# Tuning a minibinder against a jacalin-type lectin domain

The starting design was a 63-residue minibinder lying along the strands of a jacalin-type lectin domain-containing protein from Centaurea solstitialis. All structures and outcomes here were computed, not measured.

Target: MFQWQKDQFAASTLNRLTLQHYAYVIKLLNPSHIWATVEAATVEVGPLGCEDEGATLWKFQPEYLSKFTKIRIAAADSIDSITFTYEDVYGREQNSQTYGGNGGKNHTFELKEHDEVITKLTGTYDDTTQIRSLAFYTSKGRKHGEYGANGSTYMSLPVAKGKIIGFFGSNGDHLNTIGVIIEASPYDN

Starting binder: MRITFSVGGKPPEEVIVPLDEDEESNIDEIEVILSEDGNSLIVIIKLKNGKIKKPYYPKLKKL

Here is the predicted structure of the unmutated complex.
């Protein structure tokens, strides 16, 4: 029997390394027994934005992703859609579906350097269910955006430790919500 | 804010970071780290005001 209500987290005395009450357990398979790679430990954070009950949910986490190479955002007064381009582990260029509708003006940015990754996603929304604006920040200090127009509520997903390897969210004729899929960083000091 | 993860072959688990709307607008850092023994994930949400938010399991009861 677990006493979780008595396992109150004492935030004032604790650093991030001793949080037994919040442990997410991913069992690592012994890789010496099979050729299949052990699945990386991942966490989905979000989504942020204003949810719409009728929206289509989507998740983009390609199995053989080596790196994201390009993002296309269609936007006007809001974000209409998003499409991801990535390089697989075989060096082939691959595209996601387009998540969202057909409107807006296209904007494209590239992750030009081989080790450049997205580290932060920001945006705005309001109570109209459409994400109003987005911006992406990279590990090389680059900012792409802001695309769209200003909403009343700011949102941010700044990943300081871990690696963004995917995205998820919801859409109707426009992008409604977006979140990030994060591969865990190894333990360090 | 919701955080979801999957352990192979099992349904996804969800935990809640107790952020209100203003706090969600003021996230400073997200850290996702393997524990030292490699058997657990550590998820930390730090706000711009320096507070650290930690997730909890929603609706958990013990029999």

The binder's first strand made backbone hydrogen bonds to target E44 and G46. Its third strand did likewise with target P158, A160, K161 and S185, while its helix rested on target T153 and Y154. In each round, a script made swaps in the incumbent, the best binder so far.

## 1. I3V and V7P

Binder I3, in the first strand, grazed target V43, E44 and V45, while loop residue V7 had no steady contact. The pair was predicted to be harmless but no improvement, and was dropped. The pose shifted and the shorter V3 no longer reached target V45, apparently a dispensable contact.

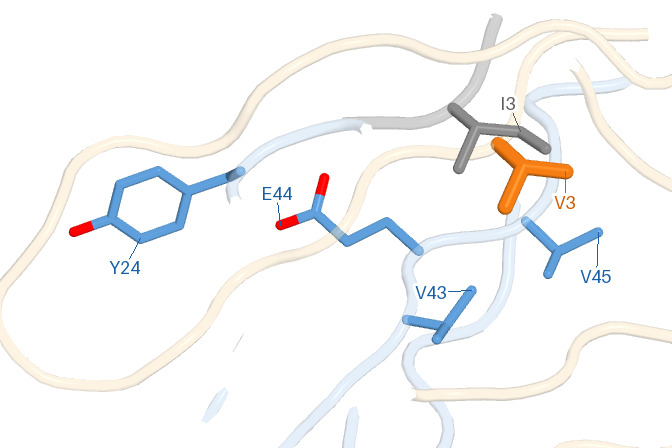
I3V near target Y24, V43, E44 and V45, with the old side chain gray, the new one orange and target residues blue. These views use one predicted model apiece and draw its polar contacts as dashes; the text goes by what most predictions agree on, which may be fewer bonds.

## 2. I44V

Binder I44, in the fourth strand, had no lasting contact with the target. Trimming it was predicted to be neutral, so the incumbent stayed. Although the pose moved, valine made no contact either, which probably explains the indifference.

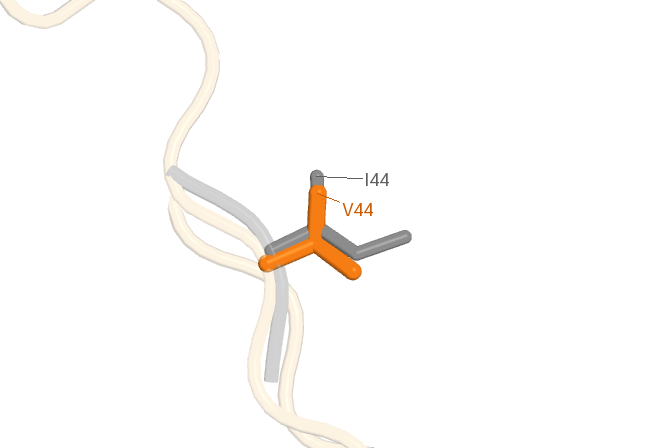
I44V, with the old binder overlaid on the new pose and no target residue close enough to draw.

## 3. T4I and I42V

Binder T4 lay against target E44 and shared a backbone hydrogen bond with it; I42 was off the interface. Together the swaps were predicted to be helpful, giving a new incumbent.

In a shifted pose, I4 kept both interactions and V42 made none. Isoleucine suits a strand and may cover the glutamate's aliphatic stem better than threonine, but neither swap was tested alone.

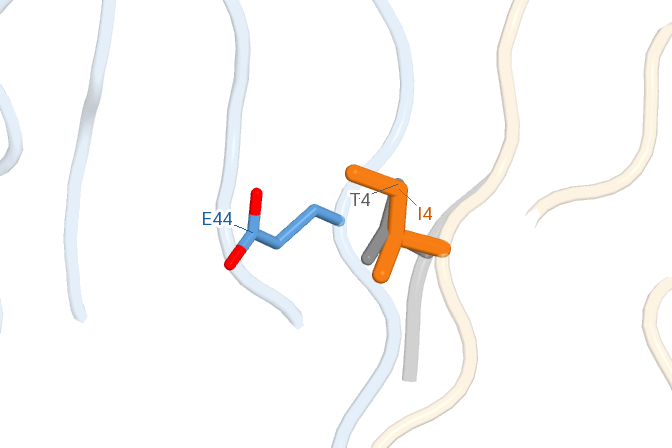
T4I beside target E44, with the old binder overlaid on the new pose.

## 4. G8P

Binder G8 sat in a loop, without a steady target partner. Proline there was predicted to be helpful and was carried forward.

The pose adjusted, and P8 nestled against target E39, A40 and A41. Its ring plausibly supplied a nonpolar surface for the two alanines while stiffening a loop that glycine had left flexible.

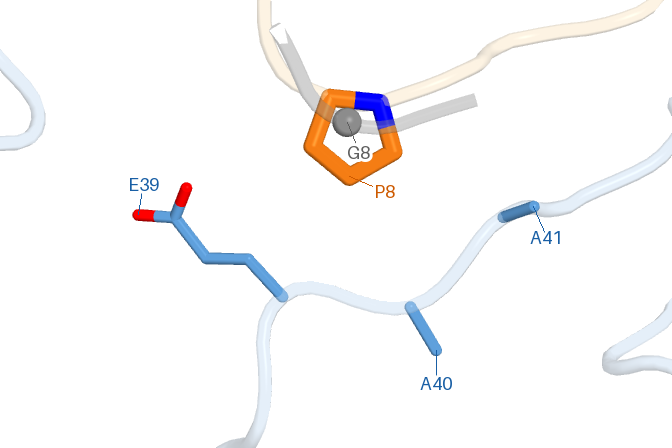
G8P beside target E39, A40 and A41, with the old binder overlaid on the new pose.

## 5. P8N, E31Y, V32L and E36D

Binder P8 touched target E39 through A41, E31 lay against target K161, and E36 against target Y187. Binder V32 met target V43, I182 and A184, with backbone bonds to K161 and S185.

The combination was predicted to be very harmful and was rejected. No reliable pose emerged, so new contacts could not be read. Losing the proline or crowding position 32 could have contributed.

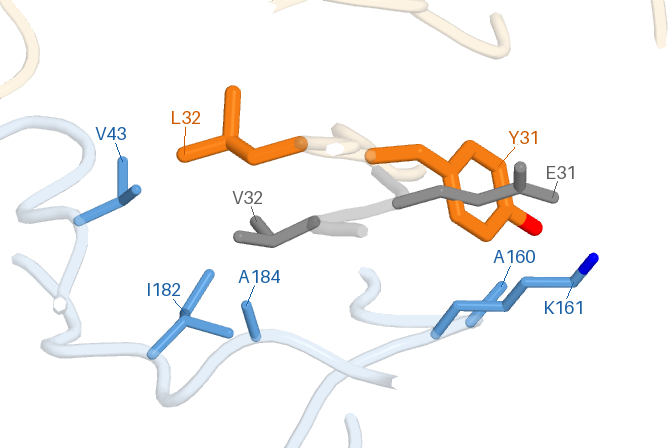
V32L and E31Y overlaid on the earlier pose, near target V43, A160, K161, I182 and A184.

## 6. E24L and P58G

Binder E24, on the helix, brushed target L48, Y125, Y154 and S156; P58 had no stable contact. These swaps were predicted to be harmless, without displacing the incumbent. L24 only skimmed the same residues, minus Y125, and binder L41 gained contact with target A41. The leucine was probably too peripheral to bury much surface.

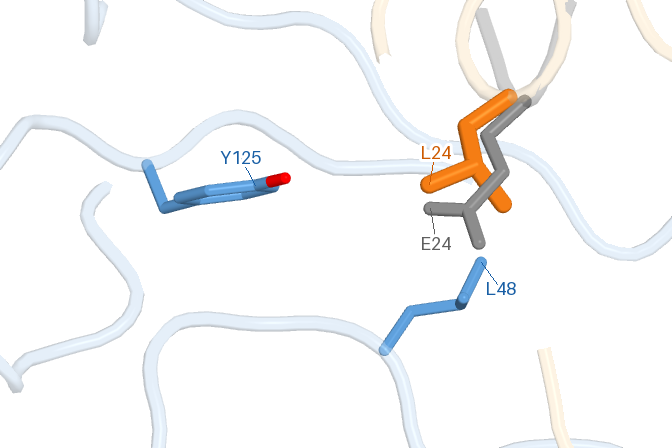
E24L near target L48 and Y125.

## 7. V32L

This round changed only binder V32, whose side chain sat against target V43, I182 and A184. The prediction was that leucine would be severely harmful, and valine stayed.

L32 kept the backbone bonds but lost target A184, and the pose shifted. Binder I4, P8 and V43 lost packing against target E44, A41 and V43 respectively, although binder F5 gained target A41. The site seemed to need valine's compact shape, with the longer leucine displacing the binder. This swap alone could account for round 5.

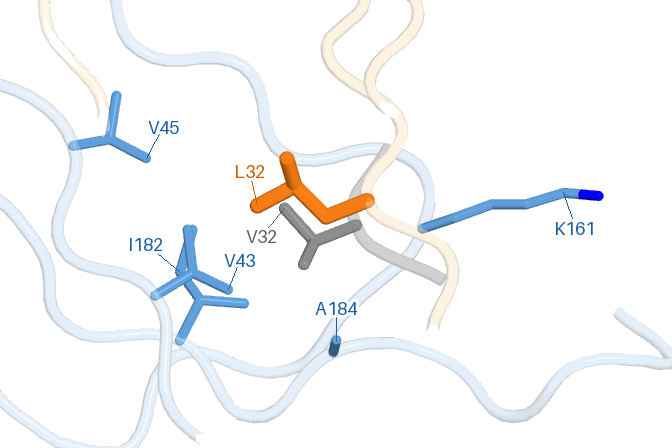
V32L among target V43, V45, K161, I182 and A184, with the old binder overlaid on the new pose.

## 8. K10P and E31S

Binder K10 was a loop residue with no steady contact, and E31 rested on target K161. Predicted to be harmful, the pair was discarded.

S31 still touched the lysine and P10 gained no partner. As the pose moved, binder P8 lost target E39 and binder S25 lost its hydrogen bond to target Y154, while binder M1 gained target G46 and L157. Removing a negative charge beside K161 may have hurt, or the proline may have distorted the loop.

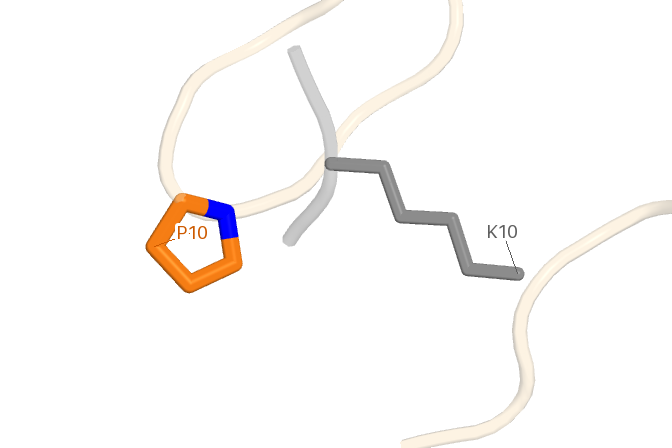
K10P, with the old binder overlaid on the new pose and no target residue within drawing range.

## 9. I33M

Binder I33, in the third strand, leaned on target K161. Methionine was predicted to be harmless, with no gain, and the incumbent stood. M33 kept that contact, suggesting that either nonpolar chain could lie along the lysine's stem.

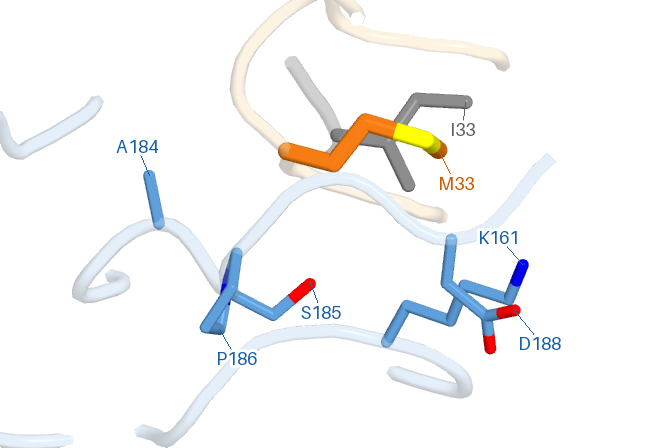
I33M near target K161, A184, S185, P186 and D188.

## 10. R2W and E36Y

Binder R2 made a backbone hydrogen bond to target G46, and E36 touched target Y187. Installing the two aromatics was predicted to be strongly harmful, so neither was kept.

Both interactions survived, and binder M1 and I33 even gained contacts with target G46 and Y187 respectively. The contacts therefore did not explain the result. Lost charge might have mattered, since R2 had formed a salt bridge with target E51 in the starting design.

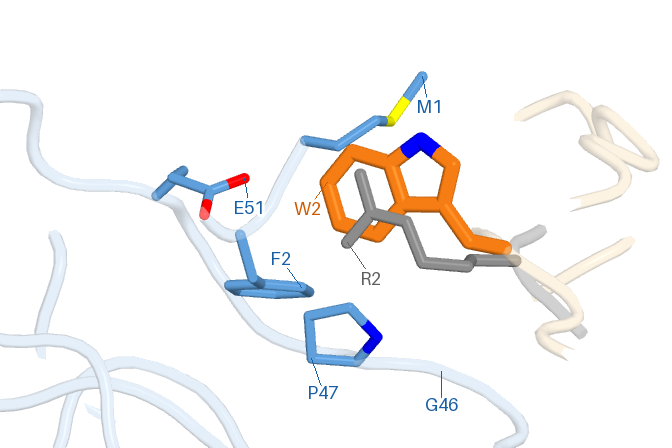
R2W near target M1, F2, G46, P47 and E51.

## 11. I3E, S25M, V32W and I33T

In the incumbent, binder I3 touched target V45, and S25 lay against target Y154, hydrogen-bonding to its backbone. Binder V32 occupied the target's V43/I182/A184 patch, and I33 met target K161.

This set was predicted to be very harmful, gave no trustworthy pose and was dropped. Tryptophan was an obvious suspect where even leucine had fitted poorly, though the other swaps could have shared the blame.

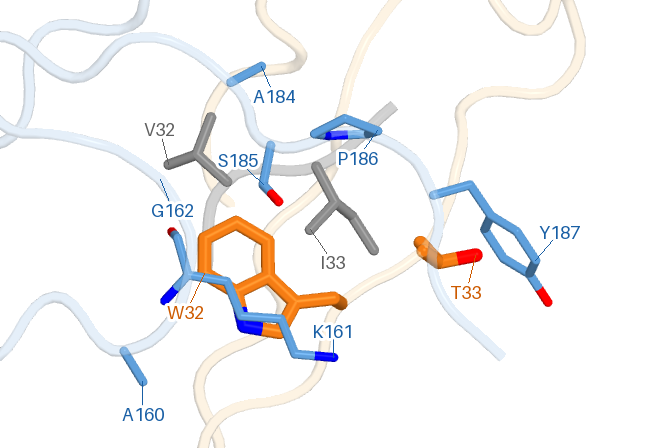
V32W and I33T overlaid on the earlier pose, near target A160, K161, G162 and A184 through Y187.

## 12. I4V, D28M, E29L and I30E

Binder I4 paired with target E44, D28 grazed target P158, and E29 touched target A160. Binder I30 covered target L157 and P158, with backbone bonds to P158, A160 and K161. A large harmful effect was predicted, and the incumbent remained.

The pose shifted, with V4, M28 and L29 retaining their predecessors' contacts. E30 kept the backbone bonds but lost the side-chain packing. A charge on this hydrophobic patch was the likeliest cause, though it was not isolated.

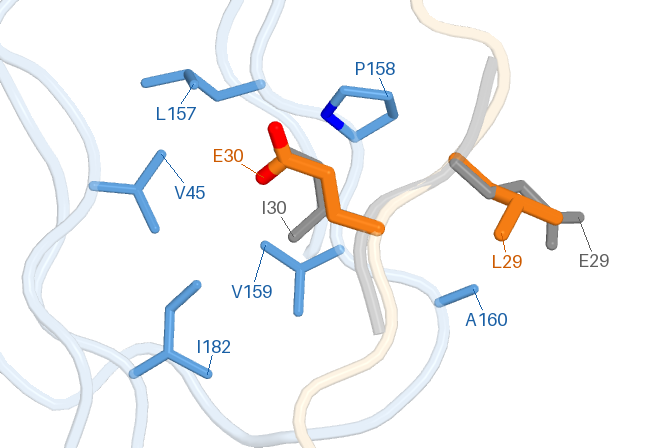
I30E and E29L near target V45, L157 through A160, and I182.

## 13. V7A and E21K

Binder V7 now brushed target A41, while E21 lay against target T153 and hydrogen-bonded to it. The swaps were predicted to be harmful and were not adopted.

K21 left T153 and only skimmed target Y125, and A7 had no steady contact. In the altered pose, target A41 lost binder P8 and gained binder L41. Either a detached helix contact or a loosened loop could have been responsible.

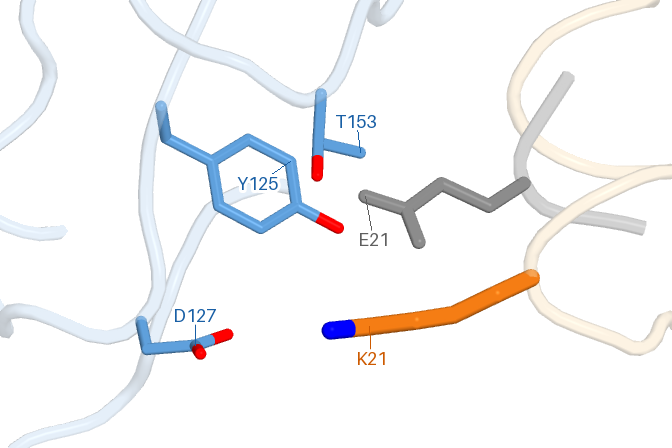
E21K near target Y125, D127 and T153.

## 14. E29S, I33M, L41P and K53Y

Binder E29 touched target A160, I33 touched target K161, and L41 touched target V43; K53 was away from the interface. The four were predicted to be helpful and became part of the incumbent.

P41 reached both target A41 and V43, and binder V32 gained another hydrogen bond to target S185. S29 and M33 made only glancing contacts, and Y53 had no steady one. Proline may have fitted the small nonpolar patch better, but the credit could not be assigned; I33M alone had been neutral.

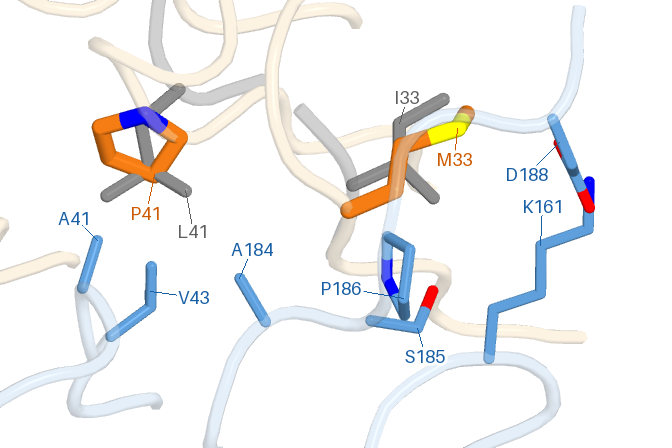
I33M and L41P near target A41, V43, K161, A184, S185, P186 and D188.

## 15. I3V, E21Q, D28K and S29Q

Binder I3 met target V45, and E21 hydrogen-bonded to target T153. Binder D28 and S29 skimmed target P158, with S29 also near A160. The group was predicted to be harmless but no better, and was set aside.

V3 lost target V45, K28 stayed peripheral, and Q29 settled on target A160. Q21 still lay against T153 without the hydrogen bond, suggesting that this bond was not essential.

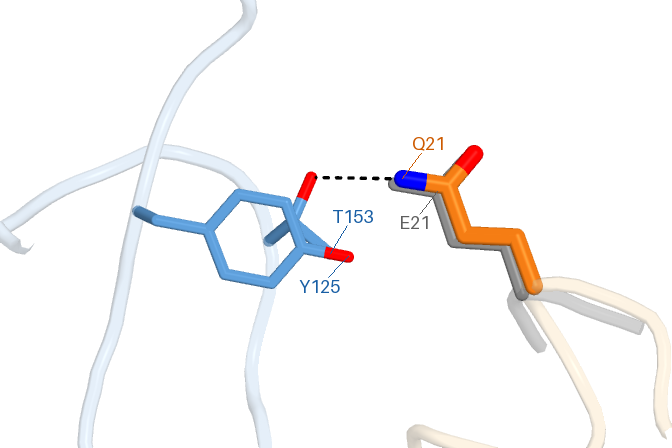
E21Q near target Y125 and T153.

## What this target wants

The best design came from round 14 and carried T4I, G8P, E29S, I33M, L41P, I42V and K53Y. It was predicted to be far better than the start, with a confidently modelled interface.

Final binder: MRIIFSVPGKPPEEVIVPLDEDEESNIDSIEVMLSEDGNSPVVIIKLKNGKIYKPYYPKLKKL

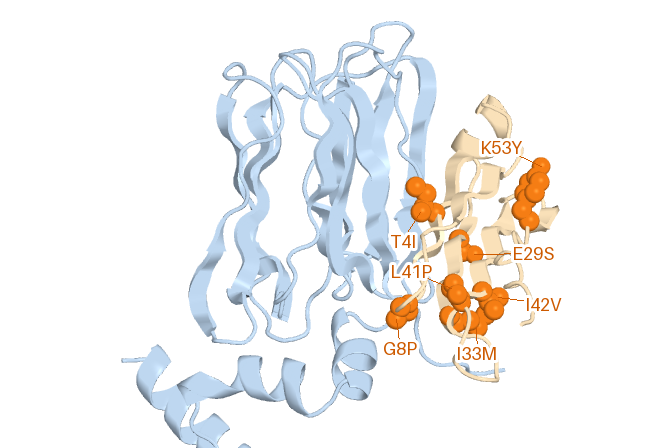
The final complex, with the target pale blue, the binder pale orange and side chains changed from the start as orange spheres.

The predictions favored two paired binder strands: residues 2, 4 and 6 along target G46, E44 and T42, and residues 30 to 34 along target P158, A160, K161 and S185. The clearest side-chain preferences were a compact valine at binder 32, against target V43, I182 and A184, and proline at binder 8, against target E39 through A41.

Evidence from grouped swaps also favored hydrophobic isoleucine at binder 30 over target L157 and P158, isoleucine at 4 and proline at 41. It supported glutamate at 31 beside target K161, and glutamate or glutamine at 21 against target T153. Binder positions 3, 24, 28, 29 and 33 tolerated some variation.

Above all, the predictions argued against larger side chains at binder 32. Less certainly, they disfavored a charge at 30, lysine at 21, and aromatics at 2 and 36 together.